Biochemist: The surface this minibinder covers is a patch of strands, bordered by helices and loops, on a SET domain-containing protein from Clupeocephala.

The target sequence, possibly just one domain, is: HRGDQKPSPHKVNYASRGVFAESDIFKGDFILEYRGDLIDPEESKRRRRIYHNSLKGFMFDFIWHGKFWTIDAARDDGTLGRLVNDDHINPNCKMKRIMVEGKPHLCLFALKDITPGDEIRYNYGDADCPWRNQVRIPWSCIRIL

The starting binder is: MLEKYLERFFKKVLDNLNPEKTVAQYRRAFLFQYGDDLTPEEIKEVARRFEEFRPEYERRVNQ

Computed backbone of the complex, before any changes:
């Protein structure tokens, strides 16, 4: 286990089941990385058979090179990305796939200016996924409306 | 433009079936890939199209 992690360029903290801005964050800024294991489709399938439903909510699927890859954040590595809450109505950041050294990374970017004290929230896009509700109590998908 | 993206994506799902994934998870992956370029109306259309796709997907994974 590596004890190091790359710090966010913006000040954020975890408080009372949320991640909050400690400094101004401007529209378009990088906020945090959603860290986890980058796994291929077969490993994702294998882990989904084993994981309790509460852990499946930490698996974020995306397309890369024509395949369905996953960032699996089920293991608590102490980083903040996995702790960011959902907001399907008025999120202030958005998850994006960013290529770093030839590999995909999932990173949150500000959708609007964020002031100190604001909670960081993005739209999970998974309102219909039962394990998501069991792991976190937000229910929603803005895109269903 | 949206129709082409949807048809290509659904074909990829059906060509690479994963019984452990749900239609909602695939809709999330689609919107993650393409959602930045979609209007609110197109996002509603995506939701409708994934619900239309659900029966075929579920039939295929239950074979």

Structural biologist: The structures and binding effects here all come from a prediction model, with no laboratory measurement behind them. The starting binder has no reliable placement on the target. Each mutant is compared with the baseline, the best design so far.

Biochemist: Binder A47, in helix 3, has no assignable contacts. Is binding preserved in the A47V mutant?

Structural biologist: No, it's predicted to be reduced. The placement remains uncertain, so contacts can't explain why.

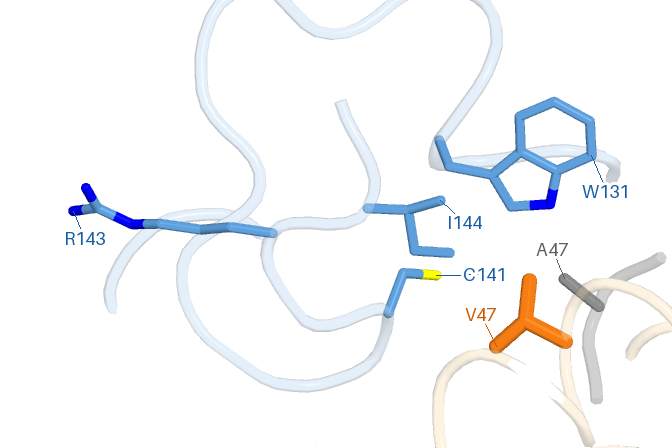
A47V, with the old side chain gray, the new one orange, and target W131, C141, R143 and I144 blue. The close-ups each come from a single predicted structure, whose polar contacts are dashed; the discussion ignores those that don't recur across predictions.

Biochemist: Q33, in binder helix 2, also has no definite partners. Is Q33E harmful or helpful?

Structural biologist: Very helpful, by prediction, and it becomes the baseline. The binder now docks convincingly, with E33 against target I63 and salt-bridged to target R97. The added negative charge probably anchors the helix.

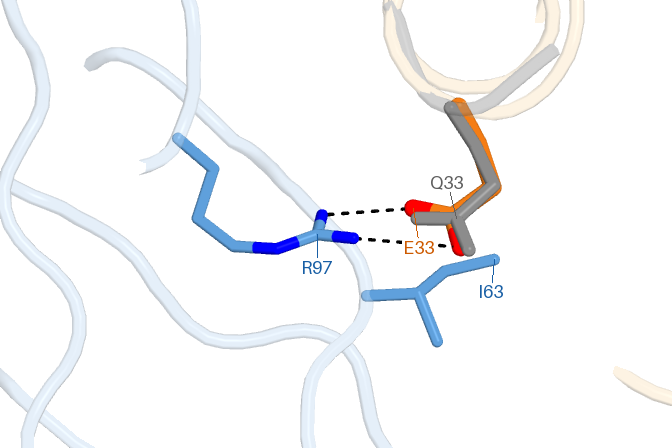
Q33E with target I63 and R97.

Biochemist: Binder loop residue L17 grazes target K45. L17T: good idea or bad idea?

Structural biologist: Bad idea; predicted binding drops. Threonine grazes K45 too, so the contacts leave the loss unexplained.

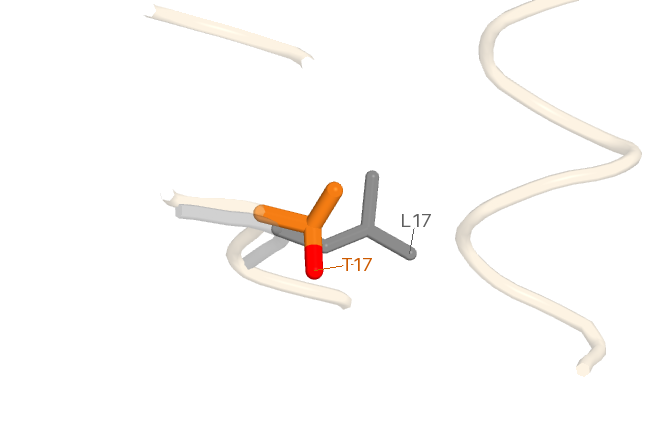
L17T, with no target residue near enough to draw.

Biochemist: In helix 2, Q25 brushes target R48, and A29 just reaches target D61 and F68. Would the binder do better or worse after Q25R/A29I?

Structural biologist: Better, in the model, and both are kept. I29 rests against target D61, F62 and F68. R25, though near the positive R48, salt-bridges to D61 and hydrogen-bonds to the target backbone at K56 and M59. Binder K21 also loses its like-charge encounter with R48. Fuller packing or the polar bonds could be responsible.

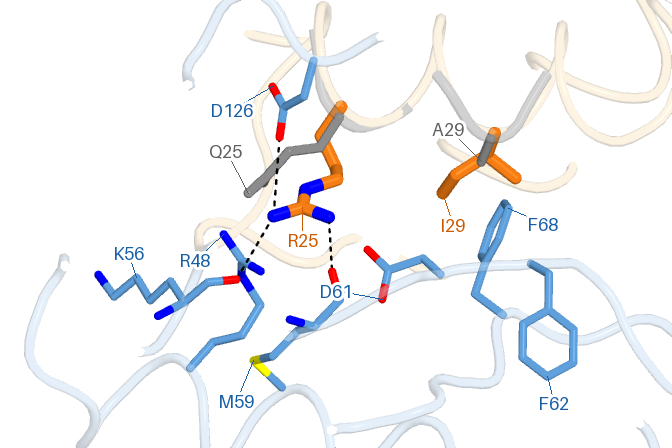
Q25R/A29I with target R48, K56, M59, D61, F62 and F68.

Biochemist: Binder R25 makes those bonds, while F32, in helix 2, nestles among target F60, F62, M95, K96, R97 and L106. Would R25D/F32I hurt binding?

Structural biologist: Yes, it's predicted to hurt badly, leaving no dependable docking. Aspartate may repel target D61, and isoleucine may underfill the pocket, but their effects can't be separated.

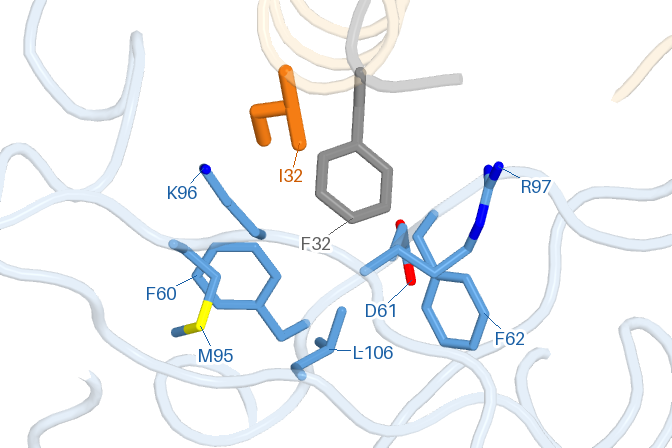
F32I with target F60, F62, M95, K96, R97 and L106.

Biochemist: Binder R54, in helix 3, has no lasting contact with the target. Is binding preserved in R54F?

Structural biologist: No, the model has it reduced. Phenylalanine finds no steady partner either. Binder R27 gains a salt bridge to target D126, and I29 reaches target I63, but neither explains a decline.

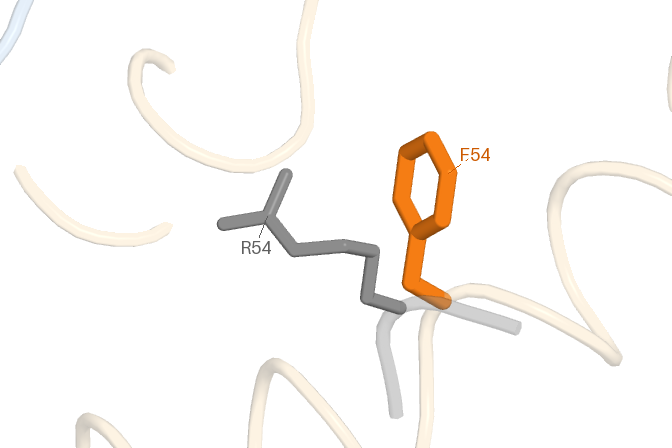
R54F, with no target residue within drawing range.

Biochemist: F9, in helix 1, lies against target I63 and F68. Binder E33 pairs with R97, touches I63 and hydrogen-bonds to its backbone. Is F9V/E33Y harmful or helpful?

Structural biologist: Very harmful, the prediction says, and the binder's position becomes uncertain. Tyrosine can't make the salt bridge and valine offers less hydrophobic surface; either or both could matter.

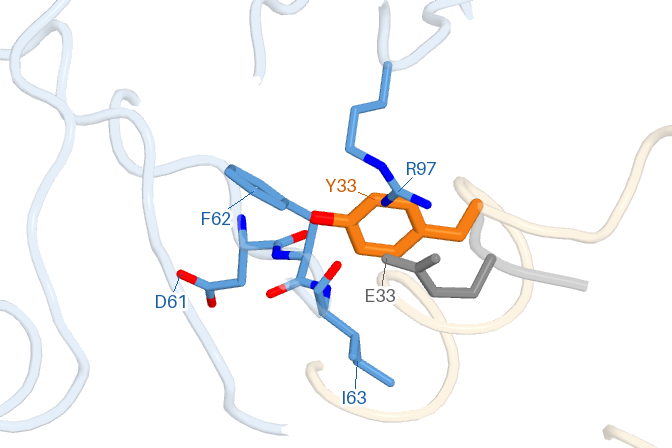
E33Y laid onto the earlier design's pose, with target D61, F62, I63 and R97.

Biochemist: K12, in helix 1, leans on target I63 and F68 and hydrogen-bonds to the G66 backbone. K12E: good idea or bad?

Structural biologist: Bad idea; computed binding drops sharply. E12 keeps only the F68 contact, although binder I29 picks up I63. Glutamate probably lacks the long hydrocarbon stretch this patch suits, and it can't donate that hydrogen bond.

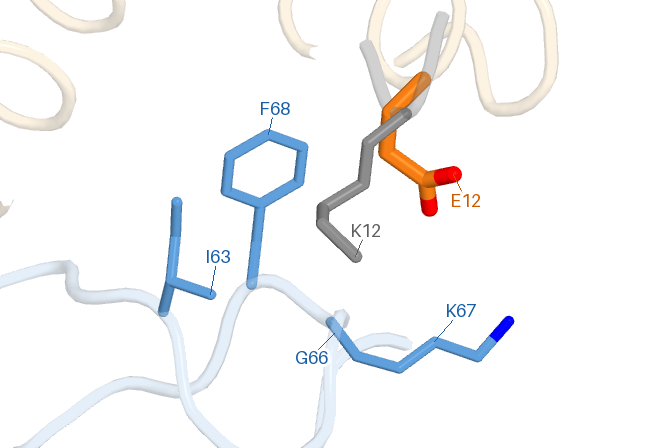
K12E with target I63, G66, K67 and F68.

Biochemist: Y26, in helix 2, also touches target F68. Better or worse after Y26I?

Structural biologist: Worse, as modelled. I26 makes no persistent contact. Binder N16 gains F68, but K21 loses target R48 and I29 loses target F62. The aromatic ring's reach may help seat the helix.

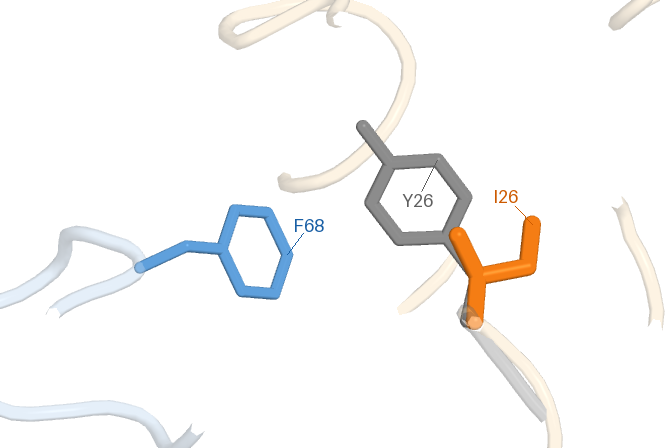
Y26I with target F68.

Biochemist: Binder K12 still meets I63, F68 and G66, while K21, in the loop, lies along target R48 and salt-bridges to D61. Would K12L/K21M hurt?

Structural biologist: No, it's expected to help, and both join the baseline. L12 keeps I63 and F68, and M21 keeps R48, while the lysines' polar bonds disappear. Nonpolar packing seems to suffice, though neither mutation can be credited alone.

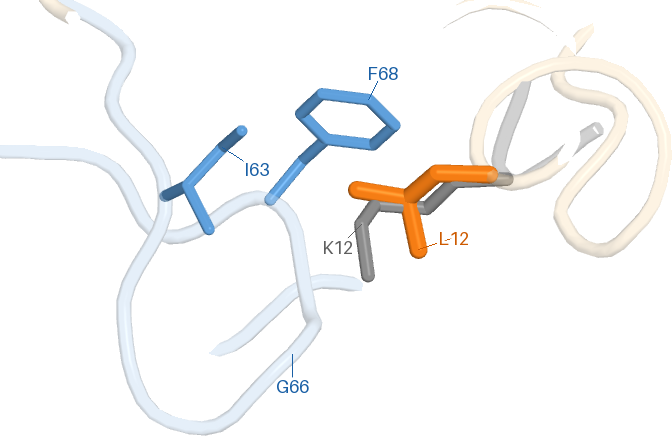
K12L with target I63, G66 and F68.

Biochemist: With binder M21 on target R48, and E33 holding I63 and R97, is binding preserved in M21D/E33W?

Structural biologist: No, it's predicted to fall steeply, with no trustworthy placement left. Tryptophan removes the charge facing R97 and aspartate removes a nonpolar chain, so both are suspects.

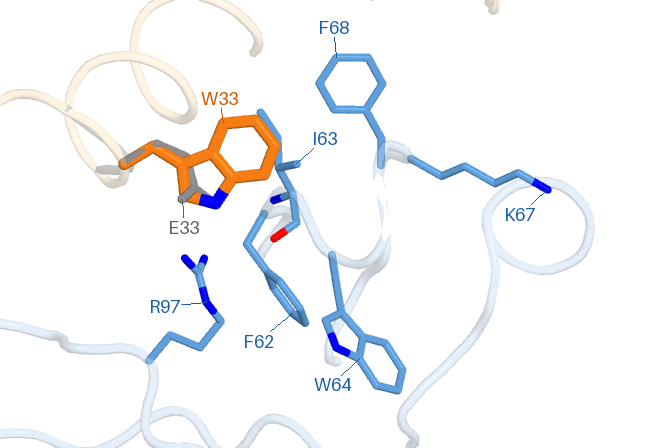
E33W laid onto the earlier design's pose, with target F62, I63, W64, F68 and R97.

Biochemist: E33D shortens the binder's acid facing I63 and R97. Harmful or helpful?

Structural biologist: Harmful, according to the model. D33 retains the salt bridge and both I63 interactions, and adds target F62. Other contacts form too, while binder R28 loses target Y124. Perhaps the shorter chain shifts the helix to reach its partners, but the contacts don't settle it.

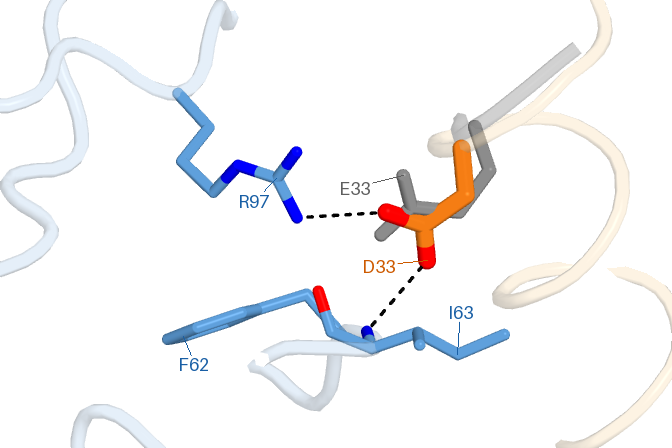
E33D with target F62, I63 and R97.

Biochemist: In this baseline, binder R25 sits near target R48 and bonds only to the K56 backbone. R25W: good idea or bad?

Structural biologist: Neither, really. Predicted binding holds steady, and R25 stays. Tryptophan skims target R48, K56, M59, D61 and P130, and binder R27 gains a salt bridge to D126. Relief of charge repulsion may offset the lost hydrogen bond.

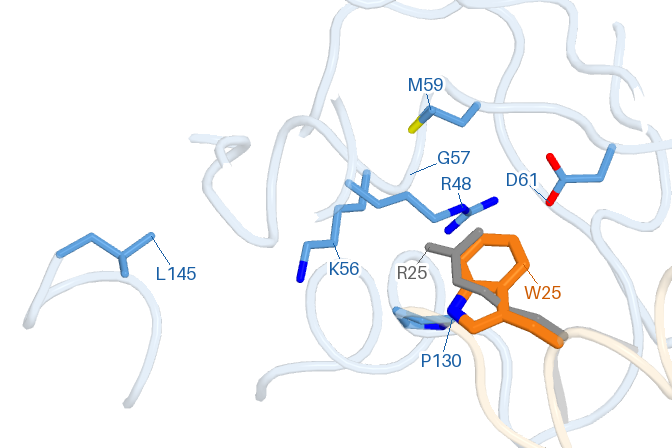
R25W with target R48, K56, M59, D61 and P130.

Biochemist: Binder loop residue E20 contacts target R48 and R49, salt-bridging to the latter, and F32 occupies its pocket. Better or worse after E20I/F32Y?

Structural biologist: Much worse in the prediction, which no longer places the binder reliably. Losing the salt bridge or pushing a hydroxyl into a largely hydrophobic pocket could each do it.

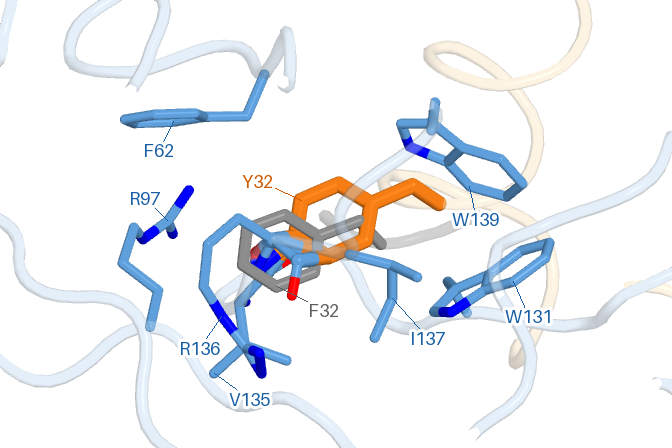
F32Y with target F62, R97, W131, V135, I137 and W139.

Biochemist: Binder M21 rests on R48, and R25 bonds to the K56 backbone. Would M21Q/R25K hurt?

Structural biologist: Yes, it's predicted to. Q21 hydrogen-bonds to target D61 and K25 salt-bridges to target D126, replacing the earlier contacts. These polar pairings may not repay the lost packing and backbone bond.

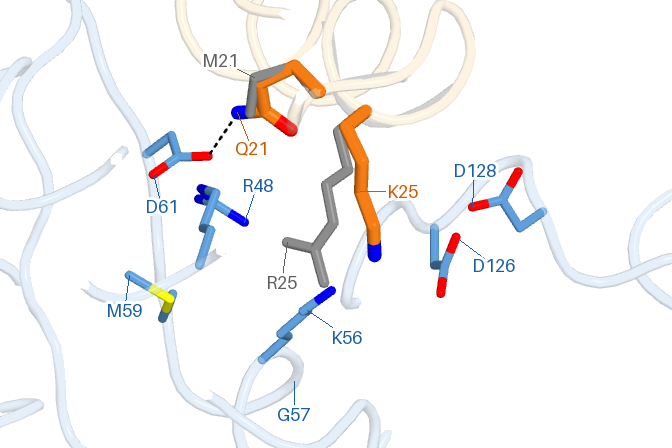
M21Q/R25K with target R48, K56, D61 and D126.

Biochemist: Back to binder E33, with its grip on I63 and R97. Is binding preserved with E33Y alone?

Structural biologist: No, computed binding is greatly reduced. Tyrosine touches target F62 and I63, keeps the backbone bond and even hydrogen-bonds to R97. A bulky neutral group seems a poor substitute for the carboxylate. This mutation could also account for the F9V/E33Y result, leaving F9's importance open.

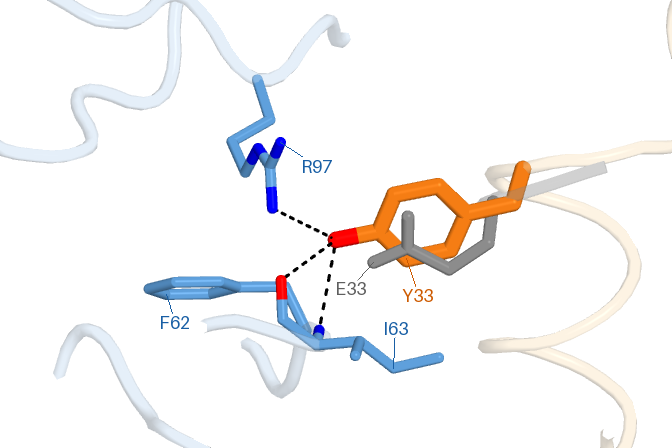
E33Y with target F62, I63 and R97.

Biochemist: R28, in helix 2, lies across target F60, Y124 and G125 and hydrogen-bonds to the D61 backbone. Is R28H harmful or helpful?

Structural biologist: Neither, by prediction, so R28 stays. Histidine covers the same three residues, adds target D126 and bonds to the Y124 backbone instead, plausibly an even trade.

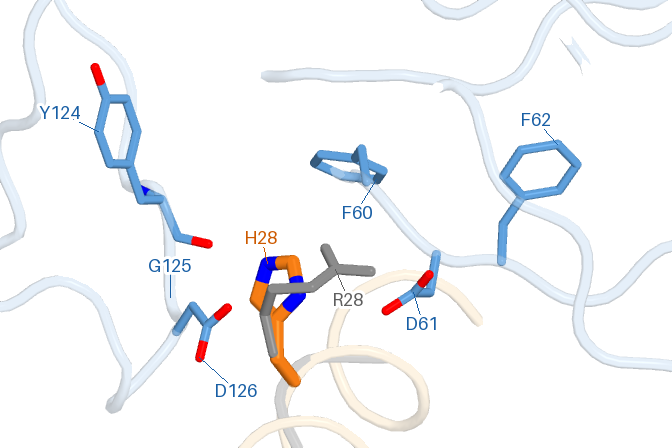
R28H with target F60, D61, Y124, G125 and D126.

Biochemist: Which design comes out best?

Structural biologist: The one carrying K12L/K21M/Q25R/A29I/Q33E. It has a confidently modelled interface and is predicted to bind far better than the start.

Its sequence is: MLEKYLERFFKLVLDNLNPEMTVARYRRIFLFEYGDDLTPEEIKEVARRFEEFRPEYERRVNQ

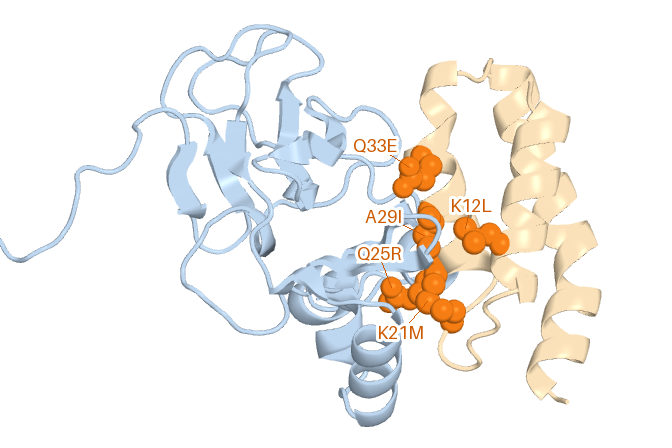
The final complex, with the target pale blue, the binder pale orange and side chains that differ from the start as orange spheres.

Biochemist: So what does this target want from a binder?

Structural biologist: Most clearly, the predictions favor glutamate at binder position 33, facing target R97 and I63. Charge and length both seem to count: aspartate does worse, and glutamine and tyrosine far worse.

They also favor hydrophobic cover over target F62, I63 and F68, supplied by binder F9, L12, V13, Y26 and I29. Binder F32 fills the pocket lined by target F60, F62, M95 and L106, and E20 and M21 meet the target's R48 and R49 region. Those three look worth keeping, though they change only in double mutants. Binder D36 pairs with target K94, but its contribution is untested. There is more freedom at binder position 25, which accepts arginine or tryptophan, and at 28, which accepts arginine or histidine.

The predictions argue against glutamate at 12, trading the ring at 26 for isoleucine, and above all giving up the negative charge at 33, even for a residue that touches more of the target.